# Minibinder design against an Anaerolineae macro domain-containing protein

The target is a macro domain-containing protein from an Anaerolineae bacterium.

Target sequence: METSLNHVTLKLIQGNLTELVVDAIVNSTTTDFDLTLGTGEQILRKGGMSIRAAVQQHIPGEEGQSVLTTAGNLPSRYVIHAVGPRMGSGNERGKLASAVWNTLKLAVQHQLASIAFPPISIGALGYPVEGCATVMAQKIVDFTFEDTVPLKTIIVCLETASTFHIFEQAFRREVETARADAP

Starting binder sequence: MRKGMTPEEEEQLIRYAKRRLKEAIADGSLETDPSVREFLVRAHRYLAGEDPDMREGVRYLLSLP

Structure prediction before any mutation:
């Protein structure tokens, strides 16, 4: 899926987040900024110890928080570490929304032209995939109405075809909703 | 909010903001998600050129055609 809304290119791809050539990739992480599992392990292994050194200064994190660090040896310029909610922690929808929103604000604040998200808080943190897709689509579409310059491209990168399909349906629905009020 | 929106873009913003407000009231996110409030206040401020008072922003958006 690739479309334009409010001068921003929204793009969904199936692939490996850590291989993308973008200004920042987003790391879905925890309040201890753990880099030993999943995408975090790949970021540490491929990007190097400078990333862990940079993010350790922010421990403890807070659910909904985002921090920007060097990307080390990754093809991206930066990593934005988004602390998503753990299911059971309370206000999980609001915290997920805050993590997405604060990440996009950081991208604009640091003059980034492109950013790539994974699904935030799914898997071990327990956020249901369909709910995650809905919240992320809503917040990304909301953000296209903000002053987004110089951010031109927002990518969502999914690893599996199943997750890709769920996210594609949520994004098509939200983009159509945003456009449906035209006369 | 982007400066220099066309009239069509402003109409799209109004309709989108009104729908998002209604959804946010219905699902409770108006109270639980600061980014929803931030978005709606900024939309009101852009469209009305006024101070970002959340209660006035809500009333203003609901009053638009």
């Amino acid at each position: 899926m690739e479309t334009s809304l409010n001068h921003v290119t929204l793009k969904l791809i199936q692939g490996n987040l850590t291989e993308l050539v973008v200004d920042a990739i987003v790391n879905s992480t925890t309040t201890d900024f753990d880099l030993t599992l999943g995408t975090g392990e790949q970021i540490l292994r491929k990007g190097g110890m400078s990333i862990r050194a940079a993010v350790q200064q922010h421990i403890p994190g807070e659910e909904g928080q985002s921090v920007l660090t060097t990307a080390g040896n990754l093809p991206s310029r930066y990593v934005i570490h988004a602390v998503g909610p753990r299911m059971g922690s309370g206000n999980e929808r609001g915290k997920l929304a805050s993590a997405v929103w604060n990440t996009l604000k950081l991208a604009v604040q640091h003059q980034l032209a492109s950013i790539a998200f994974p699904p935030i808080s799914i898997g071990a943190l327990g956020y249901p995939v369909e709910g995650c897709a809905t919240v992320m689509a809503q917040k990304i579409v909301d953000f296209t109405f903000e002053d987004t310059v110089p951010l031109k491209t927002i990518i969502v990168c999914l690893e599996t075809a199943s997750t890709f399909h769920i996210f594609e349906q949520a994004f098509r629905r939200e983009v159509e909703t945003a456009r449906a009020d035209a006369p | 909010m982007r400066k220099g929106m066309t009239p069509e873009e402003e109409e799209q913003l109004i309709r989108y903001a009104k729908r998002r407000l209604k959804e946010a009231i219905a699902d409770g996110s108006l109270e639980t998600d600061p980014s929803v409030r931030e978005f709606l206040v900024r939309a009101h401020r852009y469209l009305a050129g006024e101070d970002p008072d959340m209660r006035e922003g809500v009333r203003y958006l609901l009053s638009l055609p």

Every effect reported here comes from assessing a predicted interface, so structures and outcomes alike are computed, not measured.

## 1. Met5→Leu

The predicted effect of Met5→Leu is negative. This binder loop position trades a flexible side chain for a branched one, but neither sequence docks convincingly, so contacts cannot explain the decline. The starting design remains the parent.

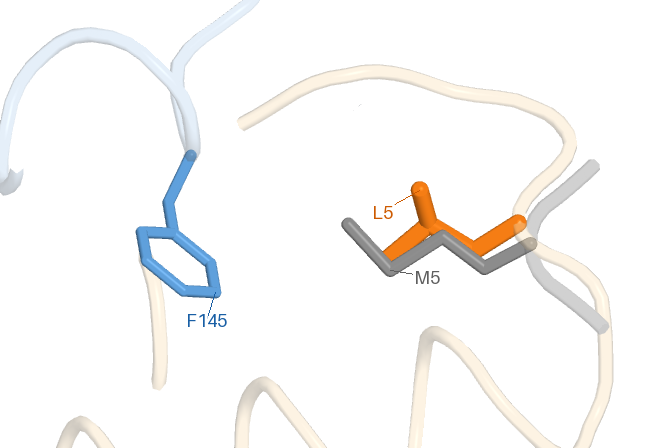
Met5→Leu is shown with target Phe145, with the old side chain in gray, the new one in orange and target residues in blue. Here and below, any dashes link polar atoms that lie close in one sampled model; only those that persist from model to model count as bonds in the text.

## 2. Ser35→Trp

Ser35→Trp has a negative predicted effect. It puts a large aromatic ring in place of a small hydroxyl group on the binder's second helix. With no reliable placement for either sequence, the cause is unclear, and Ser35 stays.

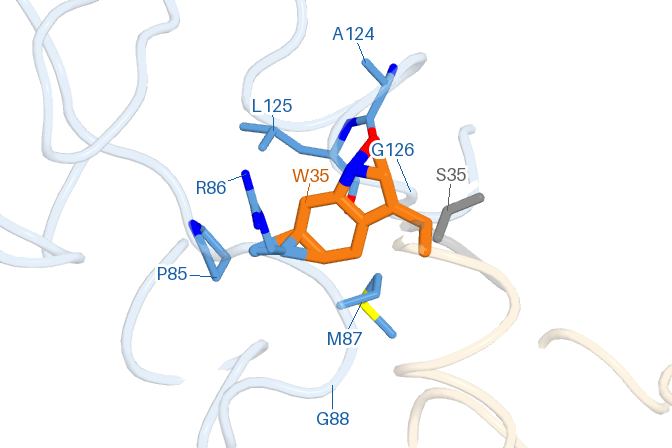
Ser35→Trp is shown with target Pro85, Arg86, Met87 and Leu125, with the old binder laid onto the new pose.

## 3. Gln12→Trp

For Gln12→Trp, in the binder's first helix, the predicted effect is strongly positive. The parent has no well-defined position on the target, whereas the mutant settles with Trp12 against target Leu5, Asn6, Phe145, Ala178, Asp181, Ala182 and Pro183. Trp12 also hydrogen-bonds to the backbone of Ala178.

The indole ring probably serves as an anchor. Its broad face can cover nonpolar groups from a strand, helices and loops at once, which glutamine cannot, while its NH supplies a directional bond. This mutant becomes the parent.

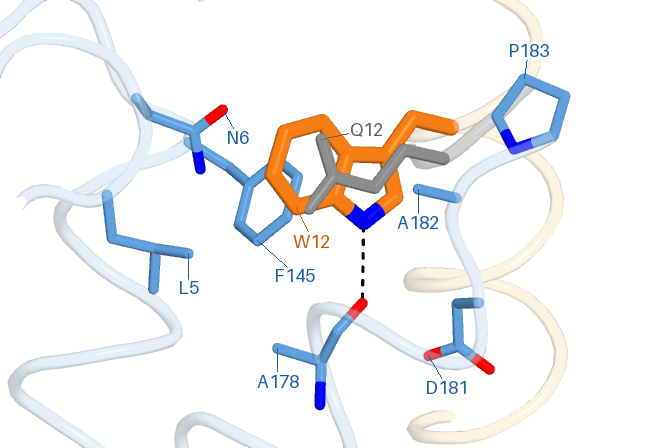
Gln12→Trp is shown with target Leu5, Asn6, Phe145, Ala178, Asp181, Ala182 and Pro183.

## 4. Arg2→Lys

Arg2→Lys is predicted to be about neutral. In the binder's N-terminal loop, Arg2 rests against target His7. Lys2 instead lies against Asn6 and hydrogen-bonds to Thr148 and the backbones of Asn6 and Glu146. The new bonds bring no clear gain, perhaps because exposed polar groups are already well served by water. The parent keeps Arg2.

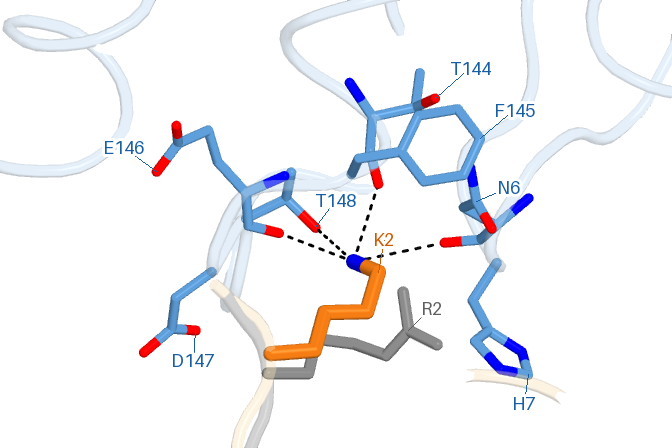
Arg2→Lys is shown with target Asn6, His7, Glu146 and Thr148.

## 5. Glu11→Asn

Little changes in the prediction with Glu11→Asn. Both side chains reach from the first helix to target Pro183, suggesting that this contact needs neither glutamate's charge nor its length. The substitution is not kept.

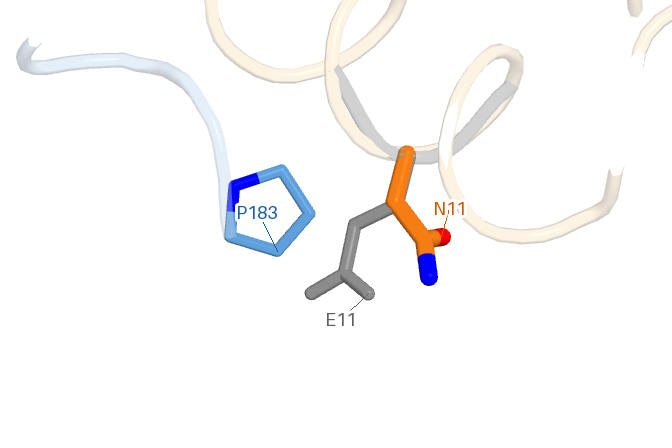
Glu11→Asn is shown with target Pro183.

## 6. Asp33→Glu

The predicted effect of Asp33→Glu is neutral. Asp33, in the loop between the binder's helices, touches target Gly94. The longer glutamate keeps that contact and reaches Arg93, packing against it and forming a salt bridge. Solvent exposure and the cost of ordering a longer side chain may offset the attraction. Asp33 stays.

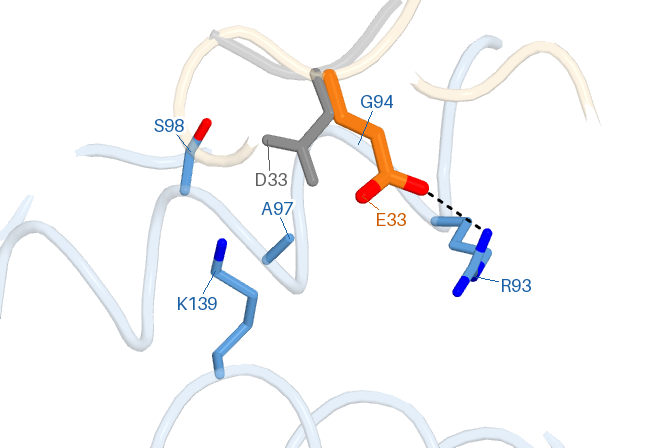
Asp33→Glu is shown with target Arg93, Gly94 and Lys139.

## 7. Phe39→His

With Phe39→His, the predicted effect is negative. Phe39 extends from the second helix onto target Trp101, Asp142 and Phe145, while histidine holds no consistent contact. Elsewhere, binder Met1 loses its packing with target Phe145 and Glu146, and binder Glu9 loses its hydrogen bond to target His7. A smaller, more polar ring seems a poor match for this largely aromatic patch. The parent retains Phe39.

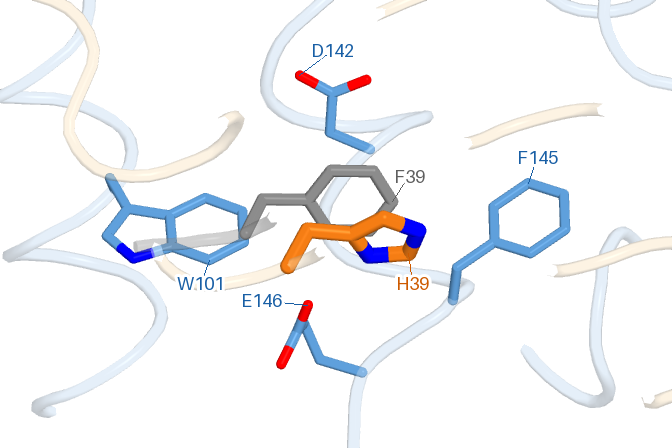
Phe39→His is shown with target Trp101, Asp142, Phe145 and Glu146.

## 8. Glu38→Phe

Glu38→Phe comes out roughly neutral in the prediction. Glu38, on the second helix, lies against target Trp101 and Lys105, hydrogen-bonding to the first and forming a salt bridge with the second. Phenylalanine gives up those polar bonds and packs against Trp101, Phe145 and Glu146.

Other contacts shift too. Binder Arg20 now touches target Asp142, binder Asp33 pairs with target Lys139, and binder Thr32 trades its backbone hydrogen bond to target Asn91 for packing. Binder Met1 loses its packing with Phe145 and Glu146. Gains and losses appear to cancel, and Glu38 stays.

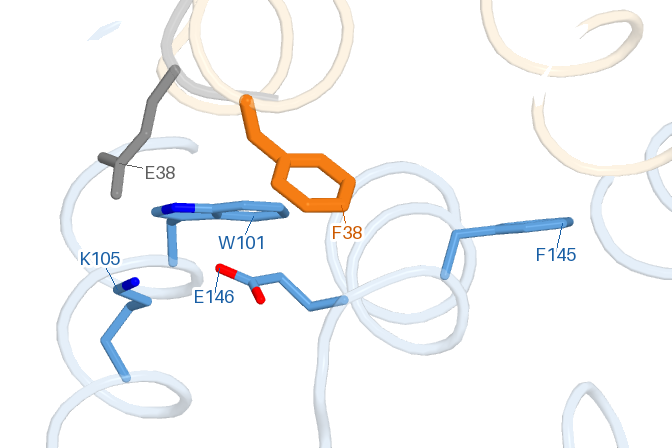
Glu38→Phe is shown with target Trp101, Lys105, Phe145 and Glu146.

## 9. Tyr16→Phe

The predicted effect of Tyr16→Phe is strongly negative. Tyr16, one helical turn from Trp12, packs against target Val141, Asp142, Phe145 and Ala178 and hydrogen-bonds to both the side chain and the backbone of Asp142. Phe16 makes no lasting contact. Binder Glu38 also leaves target Trp101, and the salt bridge from binder Arg42 to target Glu146 disappears.

Only a hydroxyl group has been removed, so its bonds to Asp142 probably hold the ring, and with it the binder, in place. Tyr16 is retained.

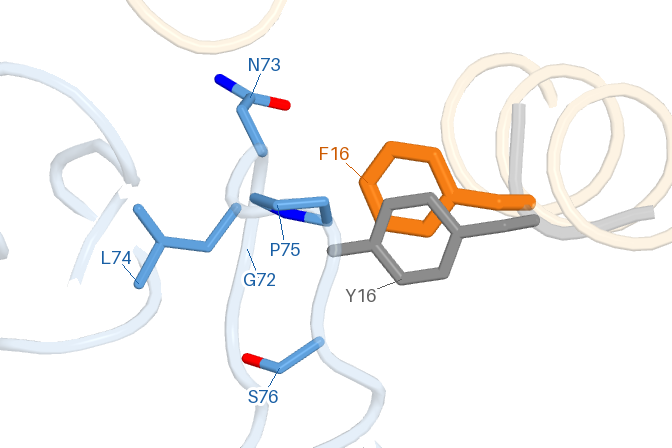
Tyr16→Phe is shown with target Gly72, Asn73, Leu74, Pro75 and Ser76, with the old binder laid onto the new pose.

## 10. Glu8→His

Glu8→His leaves the prediction essentially unchanged. Either residue, near the start of the first helix, leans on target Pro183. As at position 11, the contact seems to tolerate different side chains. The parent keeps Glu8.

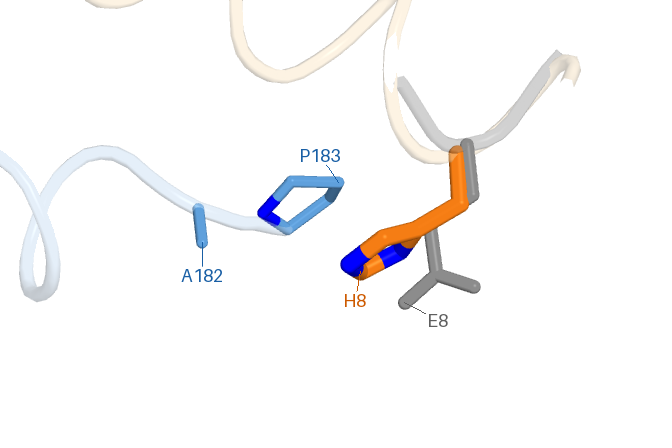
Glu8→His is shown with target Ala182 and Pro183.

## 11. Arg19→His

Arg19→His has a strongly negative predicted effect. From the first helix, Arg19 lies along target Thr177 and Asp181 and forms a salt bridge with Asp181. The mutant can no longer be docked with confidence. Histidine is shorter and mostly uncharged at neutral pH, so it probably cannot maintain that pairing. Arg19 stays.

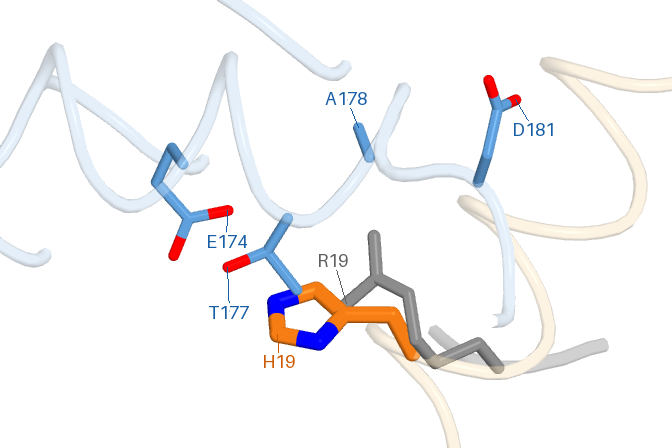
Arg19→His is shown with target Glu174, Thr177, Ala178 and Asp181.

## 12. Arg42→Asn

For Arg42→Asn, the predicted effect is positive. Arg42, on the second helix, forms a salt bridge with target Glu146. Asn42 hydrogen-bonds to the same glutamate and also packs against it. A compact amide may fit here more closely, with less flexibility to lose, although the contacts alone do not establish why it outperforms a charge pair. This mutant, carrying Trp12 and Asn42, becomes the parent.

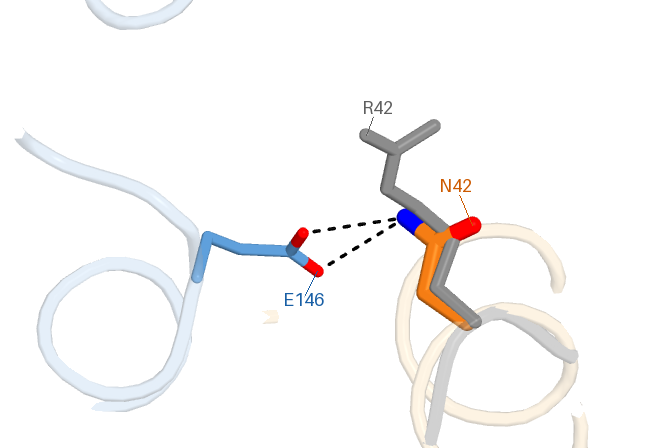
Arg42→Asn is shown with target Glu146.

## 13. Arg2→Lys

On the new parent, the predicted effect of Arg2→Lys is neutral. Both residues touch target His7 and share a backbone-to-backbone hydrogen bond with Phe145. Lysine adds packing with Asn6 and hydrogen bonds to Thr148 and the backbones of Asn6, Thr144 and Glu146. Binder Met1 also gains a backbone hydrogen bond to Glu146. Extra polar contacts from this loop again seem to count for little, and Arg2 stays.

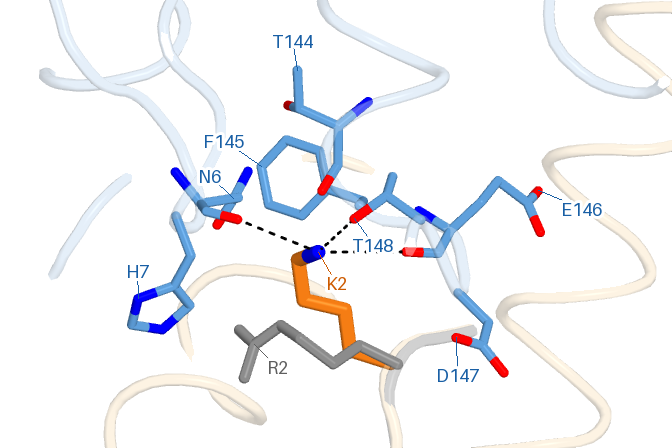
Arg2→Lys is shown with target Asn6, His7, Thr144, Phe145, Glu146 and Thr148.

## 14. Arg19→Gln

The predicted effect is strongly negative for Arg19→Gln. The parent's arginine packs along target Thr177 and Asp181 and pairs with the Asp181 carboxylate, whereas the mutant has no dependable placement. Glutamine can donate hydrogen bonds but, like histidine, lacks arginine's reach and steady positive charge. Either property, or both, may be needed. The parent keeps Arg19.

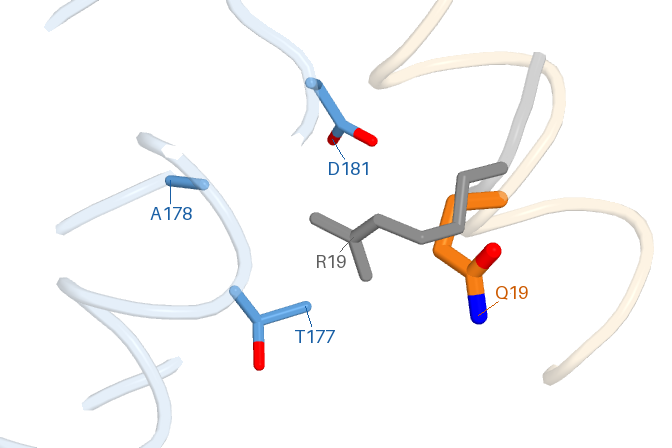
Arg19→Gln is shown with target Thr177, Ala178 and Asp181, with the mutant laid onto the parent's pose.

## 15. Leu13→Phe

Leu13→Phe gives a negative predicted effect. Both residues pack from the first helix against target Phe145. Binder Met1, however, loses its packing with Phe145 and Glu146 and gains a backbone hydrogen bond to Glu146. The larger ring may crowd this area, but Met1 loses the same packing in the neutral Glu38→Phe mutant, so that loss is an incomplete explanation. Leu13 stays.

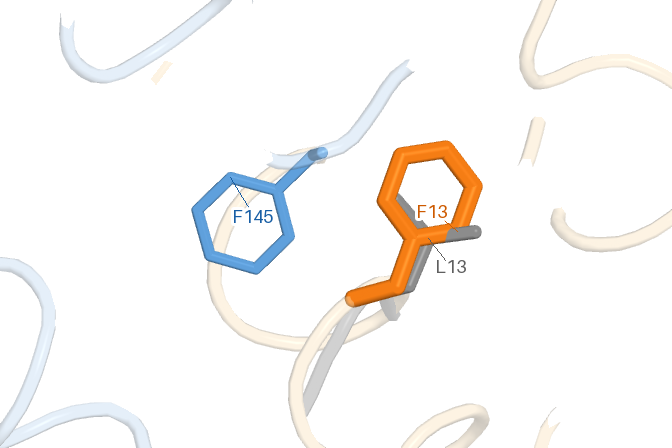
Leu13→Phe is shown with target Phe145.

## 16. Val36→Ala

The predicted effect of Val36→Ala is negligible. Valine and alanine at this second-helix position both only graze target Lys139, so trimming the side chain probably removes little from the interface. The parent is unchanged.

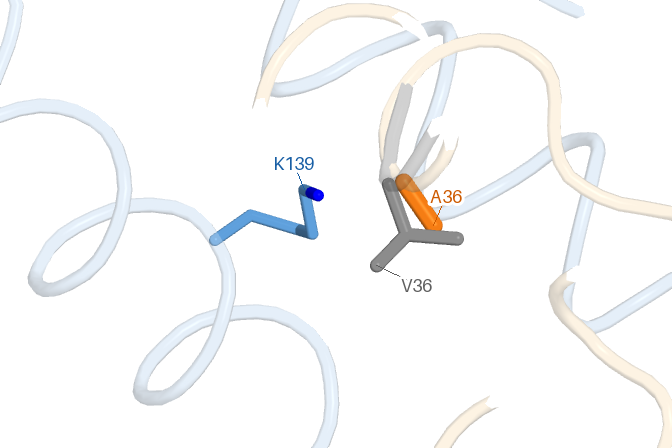
Val36→Ala is shown with target Lys139.

## The final design

The best design is the mutant from trial 12, which carries Gln12→Trp and Arg42→Asn. It is predicted to be far better than the starting binder, and its interface is modelled with confidence.

Final binder sequence: MRKGMTPEEEEWLIRYAKRRLKEAIADGSLETDPSVREFLVNAHRYLAGEDPDMREGVRYLLSLP

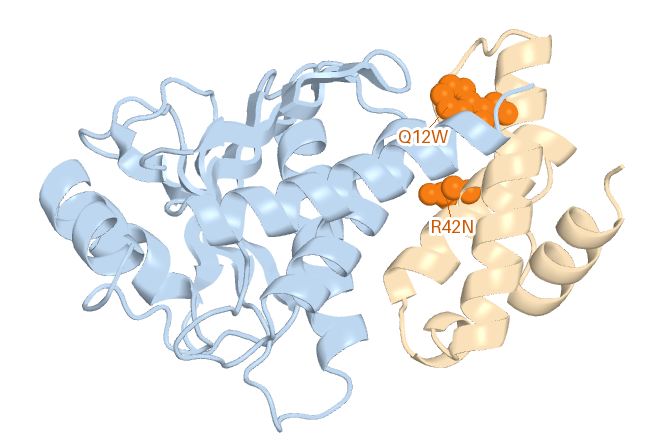
The final complex is shown with the target in pale blue, the binder in pale orange and the side chains that differ from the start as orange spheres.

## What the target wants from a binder

The predictions favor an interface built on binder positions 12, 16 and 19, along one face of the first helix. Position 12 is well served by tryptophan, which covers the patch around target Leu5, Phe145, Ala178 and Pro183. Position 16 calls for tyrosine, with a ring for packing and a hydroxyl for target Asp142. Position 19 calls for arginine, long and positive, opposite target Asp181.

Around this core, the models prefer leucine to phenylalanine at position 13, against target Phe145. On the second helix, they favor a nonpolar aromatic ring at position 39 for target Trp101 and Phe145, and a short amide over arginine at position 42 for target Glu146. Binder positions 2, 8, 11, 33, 36 and 38 tolerate the substitutions tried, and added hydrogen bonds or salt bridges there bring no clear predicted gain.

The predictions argue most strongly against removing the Tyr16 hydroxyl or replacing Arg19 with a shorter, neutral residue. They also disfavor a polar ring at position 39 and a bulkier one at position 13. Met5→Leu and Ser35→Trp are disfavored too, though only in a binder that has no settled pose.